Mutating an antibody Fv against a Clostridium DUF1657 protein

The target is a DUF1657 domain-containing protein from Clostridium.

Target sequence: MPTGTKLETALASAKGLAADMKTFSLDTDNEQAKQMFNQLASTMDGVEQSLQSRLDFVKQQEPQYNK

Starting Fv, numbered sequentially along each chain: VH: EVQLVESGGGLVQPGGSLRLSCAASGFTMKYFEMNWVRQAPGKGLEWVGQILSVSLDATTHYAESVKGRFTISRDDSKNSLYLQMNSLKTEDTAVYYCARLEFLGFLFPDYWGQGTTVTVSS VL: DIVMTQTPLSLSVTPGQPASISCKSSQSLLNILGINALNWVLQKPGQSPQRLIYEASNRDSGVPDRFSGSGSGTDFTLKISRVEAEDVGVYYCMQLVLPYTFGQGTKLEIK

Folding the sequences together gives this model.
């Protein structure tokens, strides 16, 4: 199974990291750590956009992947 | 090509209100935090505030100088960012920039709009 | 709020000569990941700001290698090894610990 399955796995990992960073932010009382975790979560959202865009491209170029 | 285009600037009296808009193109705004930065005439840059992505509950943060008077909002369906400015003061006179500023710069570039001018004067 | 203090506030430099700008923060910008939350930003005359250096020492894509950033914690330096006419503008350090703050700016001119 080529690029599409690996990209889906990576996308799920990026979403998981974003959720973890948000959880760490909510769990800490340290304001600088809270902000850093929010910044990391935001960065993972940007990575998620990049992975999603690449996955959409792969699905468009290789329709057999979707069948 | 990424573009950020601000609009809505103008002349307003002290105590008045004004709403700025920023139209984003070339990227999907819902994935990113967005910022407002201003520059008073002949002065340096001042961060006004930010709004985080909807996945982070669109949480906002503000500079102390504008807290309670300014409200940042987003409409990701229109790929647009807004700044509602109330109880305006003469020290709010500035060029207002919309910006996508990134914490981890090796992954993503920063983008800035061209700015819109707000003048608060009697 | 973290206060960012730039020195000098103005520089007049002969083309081809070096320039150095200092930025000091009132609190450490080094976070628990070992990243300095400090950028250098240039605003050329009549233009919007643009990022030059991120995380204290990393050049952005397309920034000439005559620009270098250094420092950690509270003391940061931007150096231009050989100033060119296109380098004219105002240089700001910007820290990314909320609330974000800028230094006062350093105006670079050619003499």
């Amino acid at each position: 199974m080529p690029t599409g399955t690996k990209l889906e796995t990576a996308l799920a990992s990026a979403k998981g990291l974003a959720a973890d960073m948000k959880t760490f932010s909510l769990d800490t009382d340290n304001e600088q750590a809270k902000q850093m975790f929010n910044q990391l979560a935001s960065t993972m959202d940007g990575v998620e956009q990049s992975l999603q865009s690449r996955l959409d491209f792969v699905k468009q170029q290789e329709p057999q992947y979707n069948k | 090509e990424v573009q950020l285009v601000e609009s809505g600037g103008g002349l307003v009296q002290p105590g008045g209100s004004l709403r700025l808009s920023c139209a984003a193109s070339g990227f999907t705004m819902k994935y990113f935090e967005m910022n407002w930065v201003r520059q008073a005439p002949g002065k340096g840059l001042e961060w006004v505030g930010q709004i985080l992505s909807v996945s982070l509950d669109a949480t906002t943060h503000y500079a102390e100088s504008v807290k309670g008077r300014f409200t940042i909002s987003r409409d990701d369906s229109k790929n647009s960012l807004y700044l509602q400015m109330n109880s305006l003061k003469t020290e709010d006179t500035a060029v207002y920039y919309c910006a996508r500023l990134e914490f981890l710069g090796f992954l993503f570039p920063d983008y800035w709009g061209q700015g819109t001018t707000v003048t608060v004067s009697s | 709020d973290i206060v960012m203090t730039q020195t000098p506030l103005s520089l007049s430099v002969t083309p081809g000569q070096p320039a150095s700008i200092s930025c000091k923060s009132s609190q450490s910008l080094l976070n628990i990941l070992g990243i300095n939350a400090l950028n250098w930003v240039l605003q050329k005359p009549g233009q919007s700001p643009q990022r030059l250096i991120y995380e204290a020492s990393n050049r952005d894509s397309g920034v000439p290698d005559r620009f270098s950033g250094s420092g950690s914690g509270t003391d940061f330096t931007l150096k231009i090894s050989r100033v060119e006419a296109e380098d004219v503008g105002v240089y700001y350090c910007m820290q990314l610990v909320l609330p974000y703050t800028f230094g006062q700016g350093t105006k670079l001119e050619i003499k």

All structures and binding effects here are computed predictions, not measurements.

Problem 1. Heavy-chain E33D comes with light-chain A37V. The starting Fv has no reliable pose, so the old residues' contacts are unknown. True or false: these mutations change predicted binding very little.

Solution. False; predicted binding improves, and the variant becomes the parent sequence. A defined pose appears, with heavy-chain D33 hydrogen-bonding to target S42 and light-chain V37 making no lasting contact. The shorter acid may fit better against the target helix, though the mutations are not tested separately.

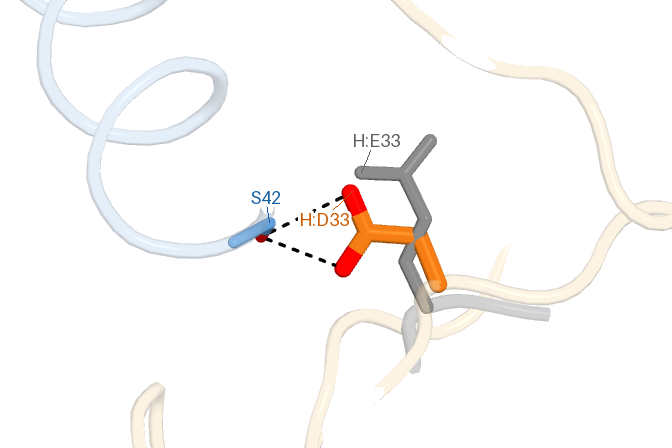
Heavy-chain E33D beside target S42, with the old side chain gray, the new one orange and the target blue. In every panel, a dashed line is a polar contact in that particular model; the description keeps to bonds found in a majority of the models.

Problem 2. This step combines heavy-chain A58G/L101I, neither position in steady contact, with light-chain I32L/V97Y, where the old residues rest on target M36 and Q32 respectively. What does this do to predicted affinity?

Solution. It raises it, and all four mutations are kept. Light-chain L32 reaches target A33 as well as M36, and light-chain Y97 stays on target Q32. Heavy-chain Y31 and S53 gain hydrogen bonds to target G46 and S42, while heavy-chain L104 and F108 lose some packing. The Fv probably settles differently, but no single mutation can take the credit.

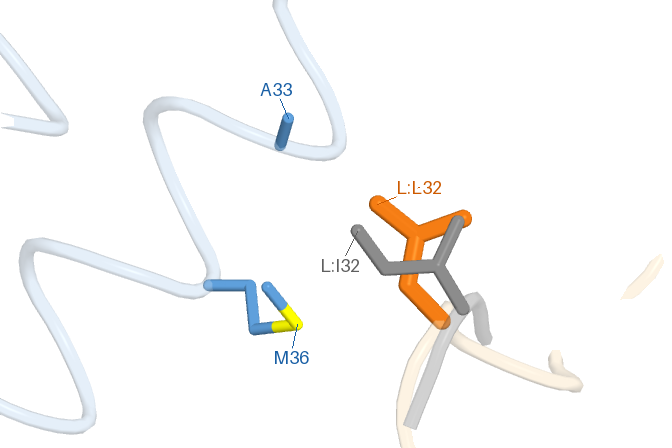
Light-chain I32L beside target A33 and M36.

Problem 3. Heavy-chain F32 lies against target G46 and Q49, and heavy-chain S53 hydrogen-bonds to target S42 and D45. Is F32Q/S53D predicted to bind better than, worse than or the same as the parent sequence?

Solution. Far worse, so it is discarded. Heavy-chain Q32 only grazes target G46, and heavy-chain D53 loses the serine's hydrogen bonds while sitting close to target D45. Repulsion between the acids and lost aromatic packing may both contribute.

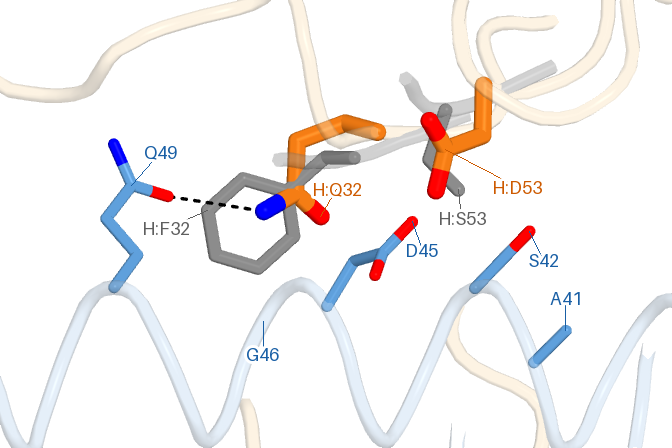
Heavy-chain F32Q/S53D beside target S42, D45, G46 and Q49.

Problem 4. Heavy-chain S53R replaces that same serine. Light-chain L98S replaces a leucine that touches target Q35 and bonds to it through the backbone. Tag the variant's predicted binding: better, worse or tie.

Solution. Worse, by a wide margin, and the parent sequence stays. No dependable pose remains, so contacts cannot explain the loss. Arginine might complement target D45 in charge, but is plausibly too bulky for the serine's space.

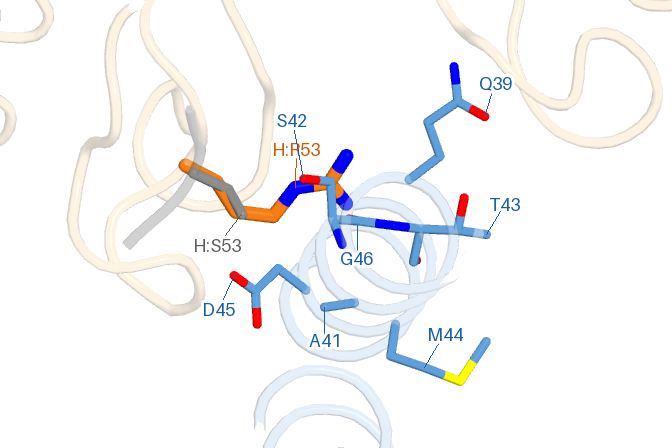
Heavy-chain S53R overlaid on the parent pose, near target S42, D45 and G46.

Problem 5. This step is heavy-chain F27P/Y31G/D33N/S55E. On that chain, F27 grazes target Q49, Y31 covers target D45, E48 and Q49 and bonds to the G46 backbone, and D33 and S55 hydrogen-bond to target S42 and D45 respectively. True or false: predicted binding hardly changes.

Solution. False; predicted binding deteriorates, and the set is dropped. Heavy-chain G31 gains a backbone bond to target S42 but loses the tyrosine's packing. Heavy-chain N33 makes only glancing contacts, and P27 no steady ones. Heavy-chain E55 bonds through its backbone to target K22 but brings negative charge near target D45. The missing ring and the repulsion are likely costs.

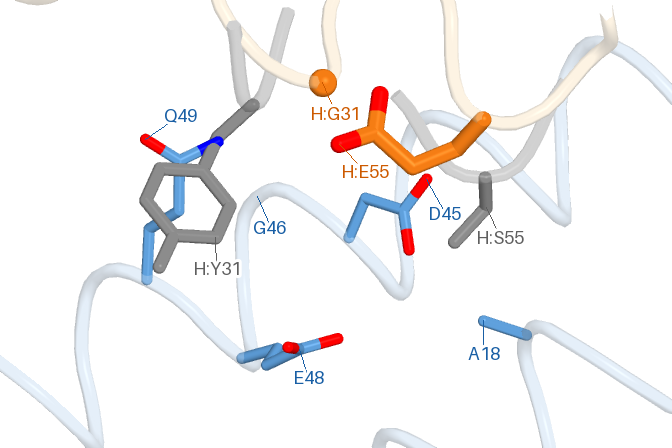
Heavy-chain Y31G/S55E beside target A18, D45, G46, E48 and Q49.

Problem 6. Heavy-chain F32L, alone, replaces the ring lying on target G46 and Q49. What happens to predicted affinity?

Solution. It falls sharply, so phenylalanine stays. Leucine only brushes those residues, and neighboring heavy-chain Y31 loses its backbone bond to target G46 and its contact with target E48. Glycine leaves a helix surface exposed, and a flat ring probably covers it better than a branched side chain.

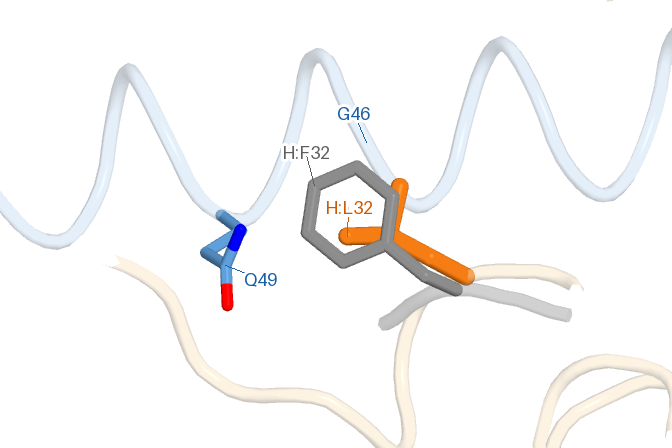
Heavy-chain F32L beside target G46 and Q49.

Problem 7. Light-chain L33 nestles against target M36 and L40. Is the L33Y variant better, worse or the same in predicted binding?

Solution. Much worse, and leucine is retained. Tyrosine keeps target M36, but both it and heavy-chain F103 lose target L40. New contacts elsewhere with target M36 and Q35 do not compensate. The larger, more polar side chain seems to fit this hydrophobic patch poorly.

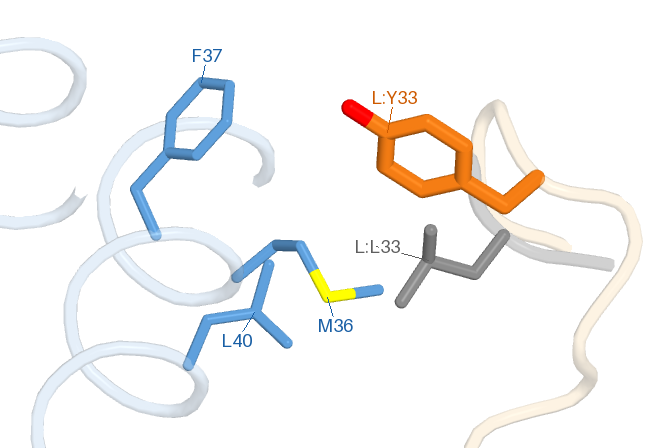
Light-chain L33Y beside target M36, F37 and L40.

Problem 8. Light-chain Y97L removes the ring resting on target Q32. Tag its predicted binding as better, worse or tie.

Solution. Worse, so tyrosine stays. Leucine merely skims target Q32 and Q35, and despite gains elsewhere, heavy-chain F103 leaves target L40. A broad ring probably offers the glutamine a better surface.

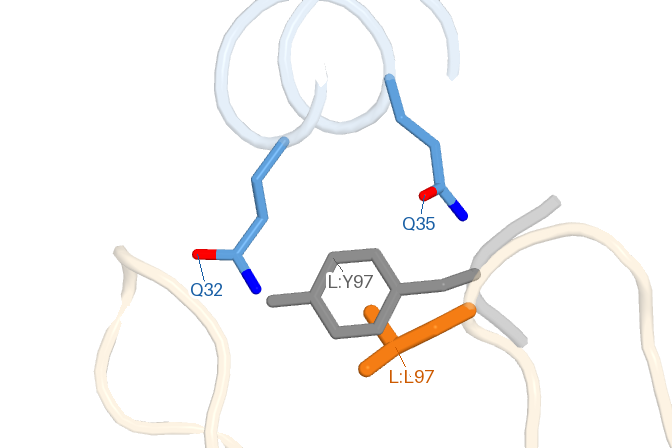
Light-chain Y97L beside target Q32 and Q35.

Problem 9. Heavy-chain D33I replaces a hydrogen-bond partner of target S42, and light-chain L98N replaces the leucine on target Q35. True or false: predicted binding stays close to that of the parent sequence.

Solution. False; it deteriorates greatly, and neither mutation is kept. The Fv can no longer be placed with confidence. Isoleucine's side chain cannot hydrogen-bond to target S42, which is a plausible cause, but there are no contacts to confirm it.

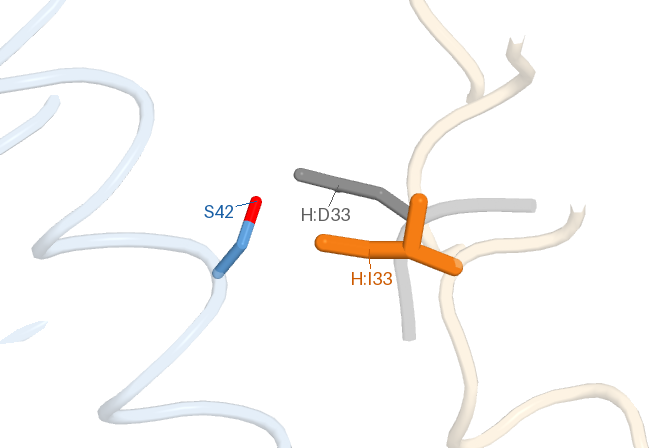
Heavy-chain D33I overlaid on the parent pose, near target S42.

Problem 10. Light-chain L98T, alone, changes the leucine that packs against and bonds to target Q35. What does it do to predicted affinity?

Solution. It leaves it about the same, and the parent sequence stands. Threonine gives up the packing but preserves the backbone hydrogen bond, suggesting that the main chain matters more here than the leucine side chain.

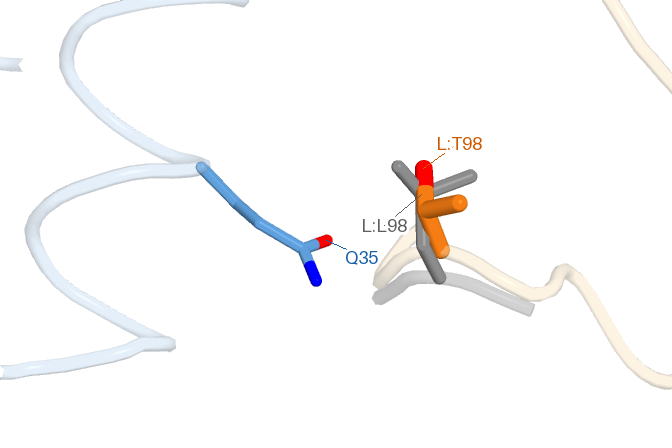
Light-chain L98T beside target Q35.

Problem 11. Heavy-chain S53T/S55H/L56P comes with light-chain Y97H. Between them the serines bond to target S42 and D45; the leucine contacts target K22, N38 and A41, and the tyrosine target Q32. Is predicted binding better, worse or the same?

Solution. Far worse, and the set is discarded. Without a credible pose, the cause is uncertain. Larger side chains and a rigid proline could together distort the heavy-chain CDR-H2 loop.

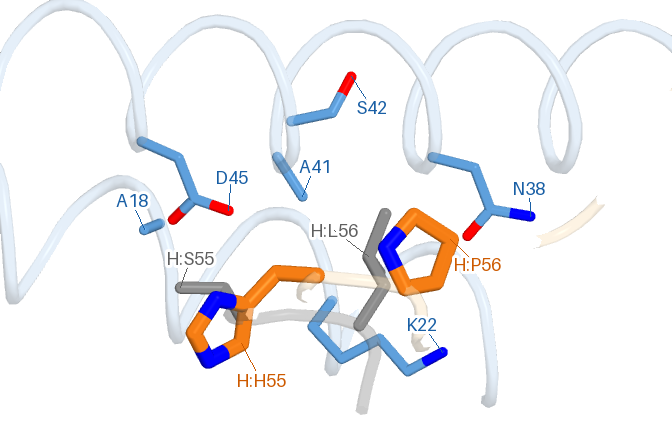
Heavy-chain S55H/L56P with target K22, N38, A41 and D45.

Problem 12. Heavy-chain L56D puts an acid where leucine contacts target K22, N38 and A41. Which tag fits its predicted binding: better, worse or tie?

Solution. Worse, by a lot, so leucine stays. Heavy-chain D56 forms a salt bridge with target K22, but heavy-chain D57 loses its own, and the packing against target N38 and A41 disappears. The mutation apparently just swaps the lysine's partner while sacrificing a good fit.

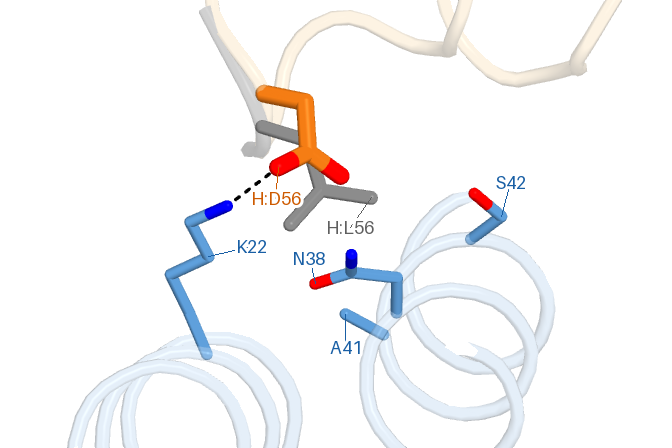
Heavy-chain L56D beside target K22, N38, A41 and S42.

Problem 13. Heavy-chain L52N/L107I changes residues that graze target N38 and T43. Alongside it, light-chain L96F/L98Q changes residues whose backbones bond to target Q39 and Q35. True or false: this step has little effect on predicted binding.

Solution. False; predicted binding deteriorates severely, and nothing is carried forward. No reliable pose survives to show why. Crowding by phenylalanine might displace the light-chain backbone bonds, but any of the mutations could contribute.

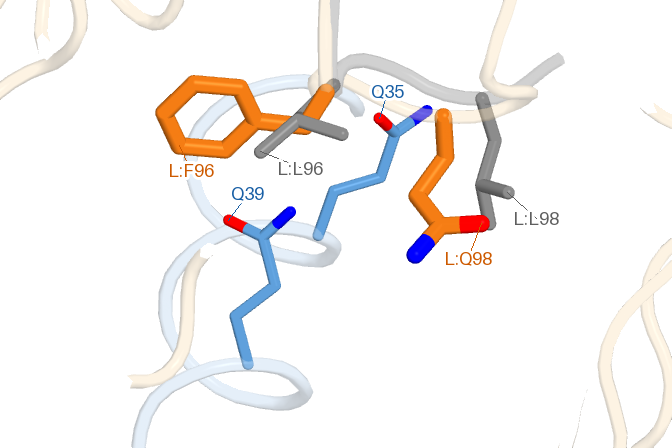
Light-chain L96F/L98Q overlaid on the parent pose, near target Q35 and Q39.

Problem 14. Heavy-chain V54 makes only slight contact with target D45. What does V54K do to predicted affinity?

Solution. It raises it, and the mutation joins the parent sequence. The lysine forms a salt bridge with target E48, although heavy-chain T28 loses its packing against target Q49. A long, positive side chain likely suits this acidic stretch, and the valine had little contact to lose.

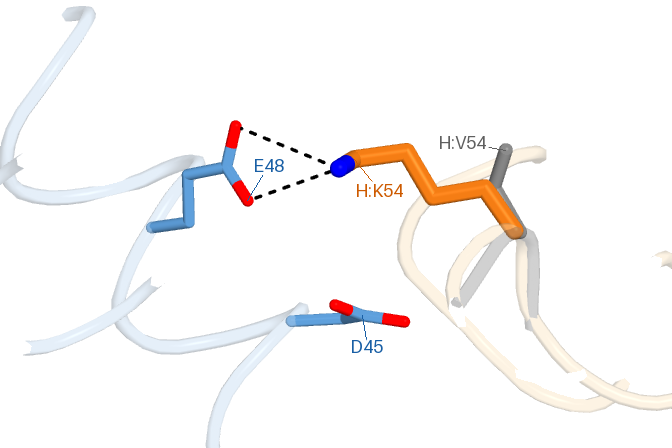
Heavy-chain V54K beside target D45 and E48.

Problem 15. Heavy-chain L52 brushes target N38, and heavy-chain P109 has no stable target contact. Is L52M/P109R better than, worse than or the same as the parent sequence in predicted binding?

Solution. Better, and both mutations are kept. The methionine still only brushes target N38, and the arginine makes no steady contact. Light-chain Y97 gains packing against target Q35, but the contacts do not clearly explain the improvement.

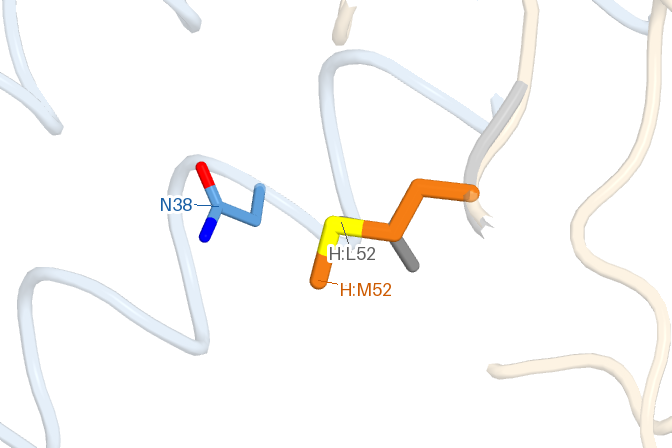
Heavy-chain L52M beside target N38.

The best design is the one from step 15, carrying heavy-chain E33D/L52M/V54K/A58G/L101I/P109R and light-chain I32L/A37V/V97Y. It has a confidently modelled interface and is predicted to bind far better than the start.

Final sequence: VH: EVQLVESGGGLVQPGGSLRLSCAASGFTMKYFDMNWVRQAPGKGLEWVGQIMSKSLDGTTHYAESVKGRFTISRDDSKNSLYLQMNSLKTEDTAVYYCARIEFLGFLFRDYWGQGTTVTVSS VL: DIVMTQTPLSLSVTPGQPASISCKSSQSLLNLLGINVLNWVLQKPGQSPQRLIYEASNRDSGVPDRFSGSGSGTDFTLKISRVEAEDVGVYYCMQLYLPYTFGQGTKLEIK

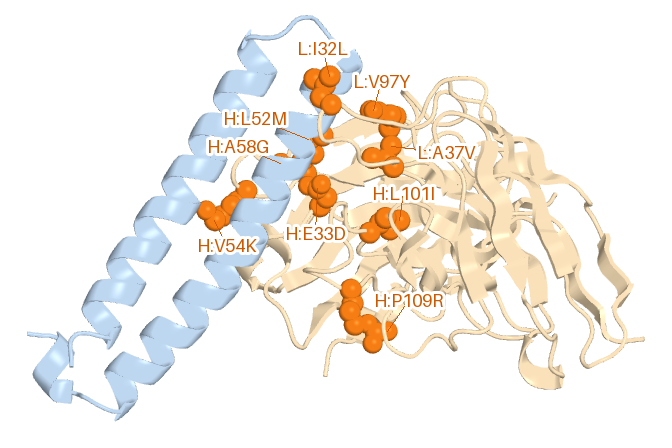
The final complex, with the target pale blue, the binder pale orange and side chains that differ from the start as orange spheres.

Against this target, the predictions favor a binder that follows the helical face from target Q32 to Q49. On the heavy chain, they favor aromatic Y31 and F32 around target G46 and Q49, and short hydrogen-bonding D33, S53 and S55 at target S42 and D45. They also favor nonpolar heavy-chain L56, flanked by salt bridges from heavy-chain K54 to target E48 and heavy-chain D57 to target K22. Heavy-chain F103 and F108 add packing, though neither is mutated here.

On the light chain, the predictions favor leucines at 32 and 33 around target M36, a ring at 97 against target Q32, and backbone bonds from 96 and 98 to target Q39 and Q35, with threonine tolerated at 98. They disfavor leucine in place of the rings at heavy-chain 32 or light-chain 97, tyrosine at light-chain 33, and trading the packing of heavy-chain L56 for a redundant salt bridge. Less certainly, since the evidence comes from combined mutations, they disfavor acidic or larger residues at heavy-chain 53 and 55, beside target D45.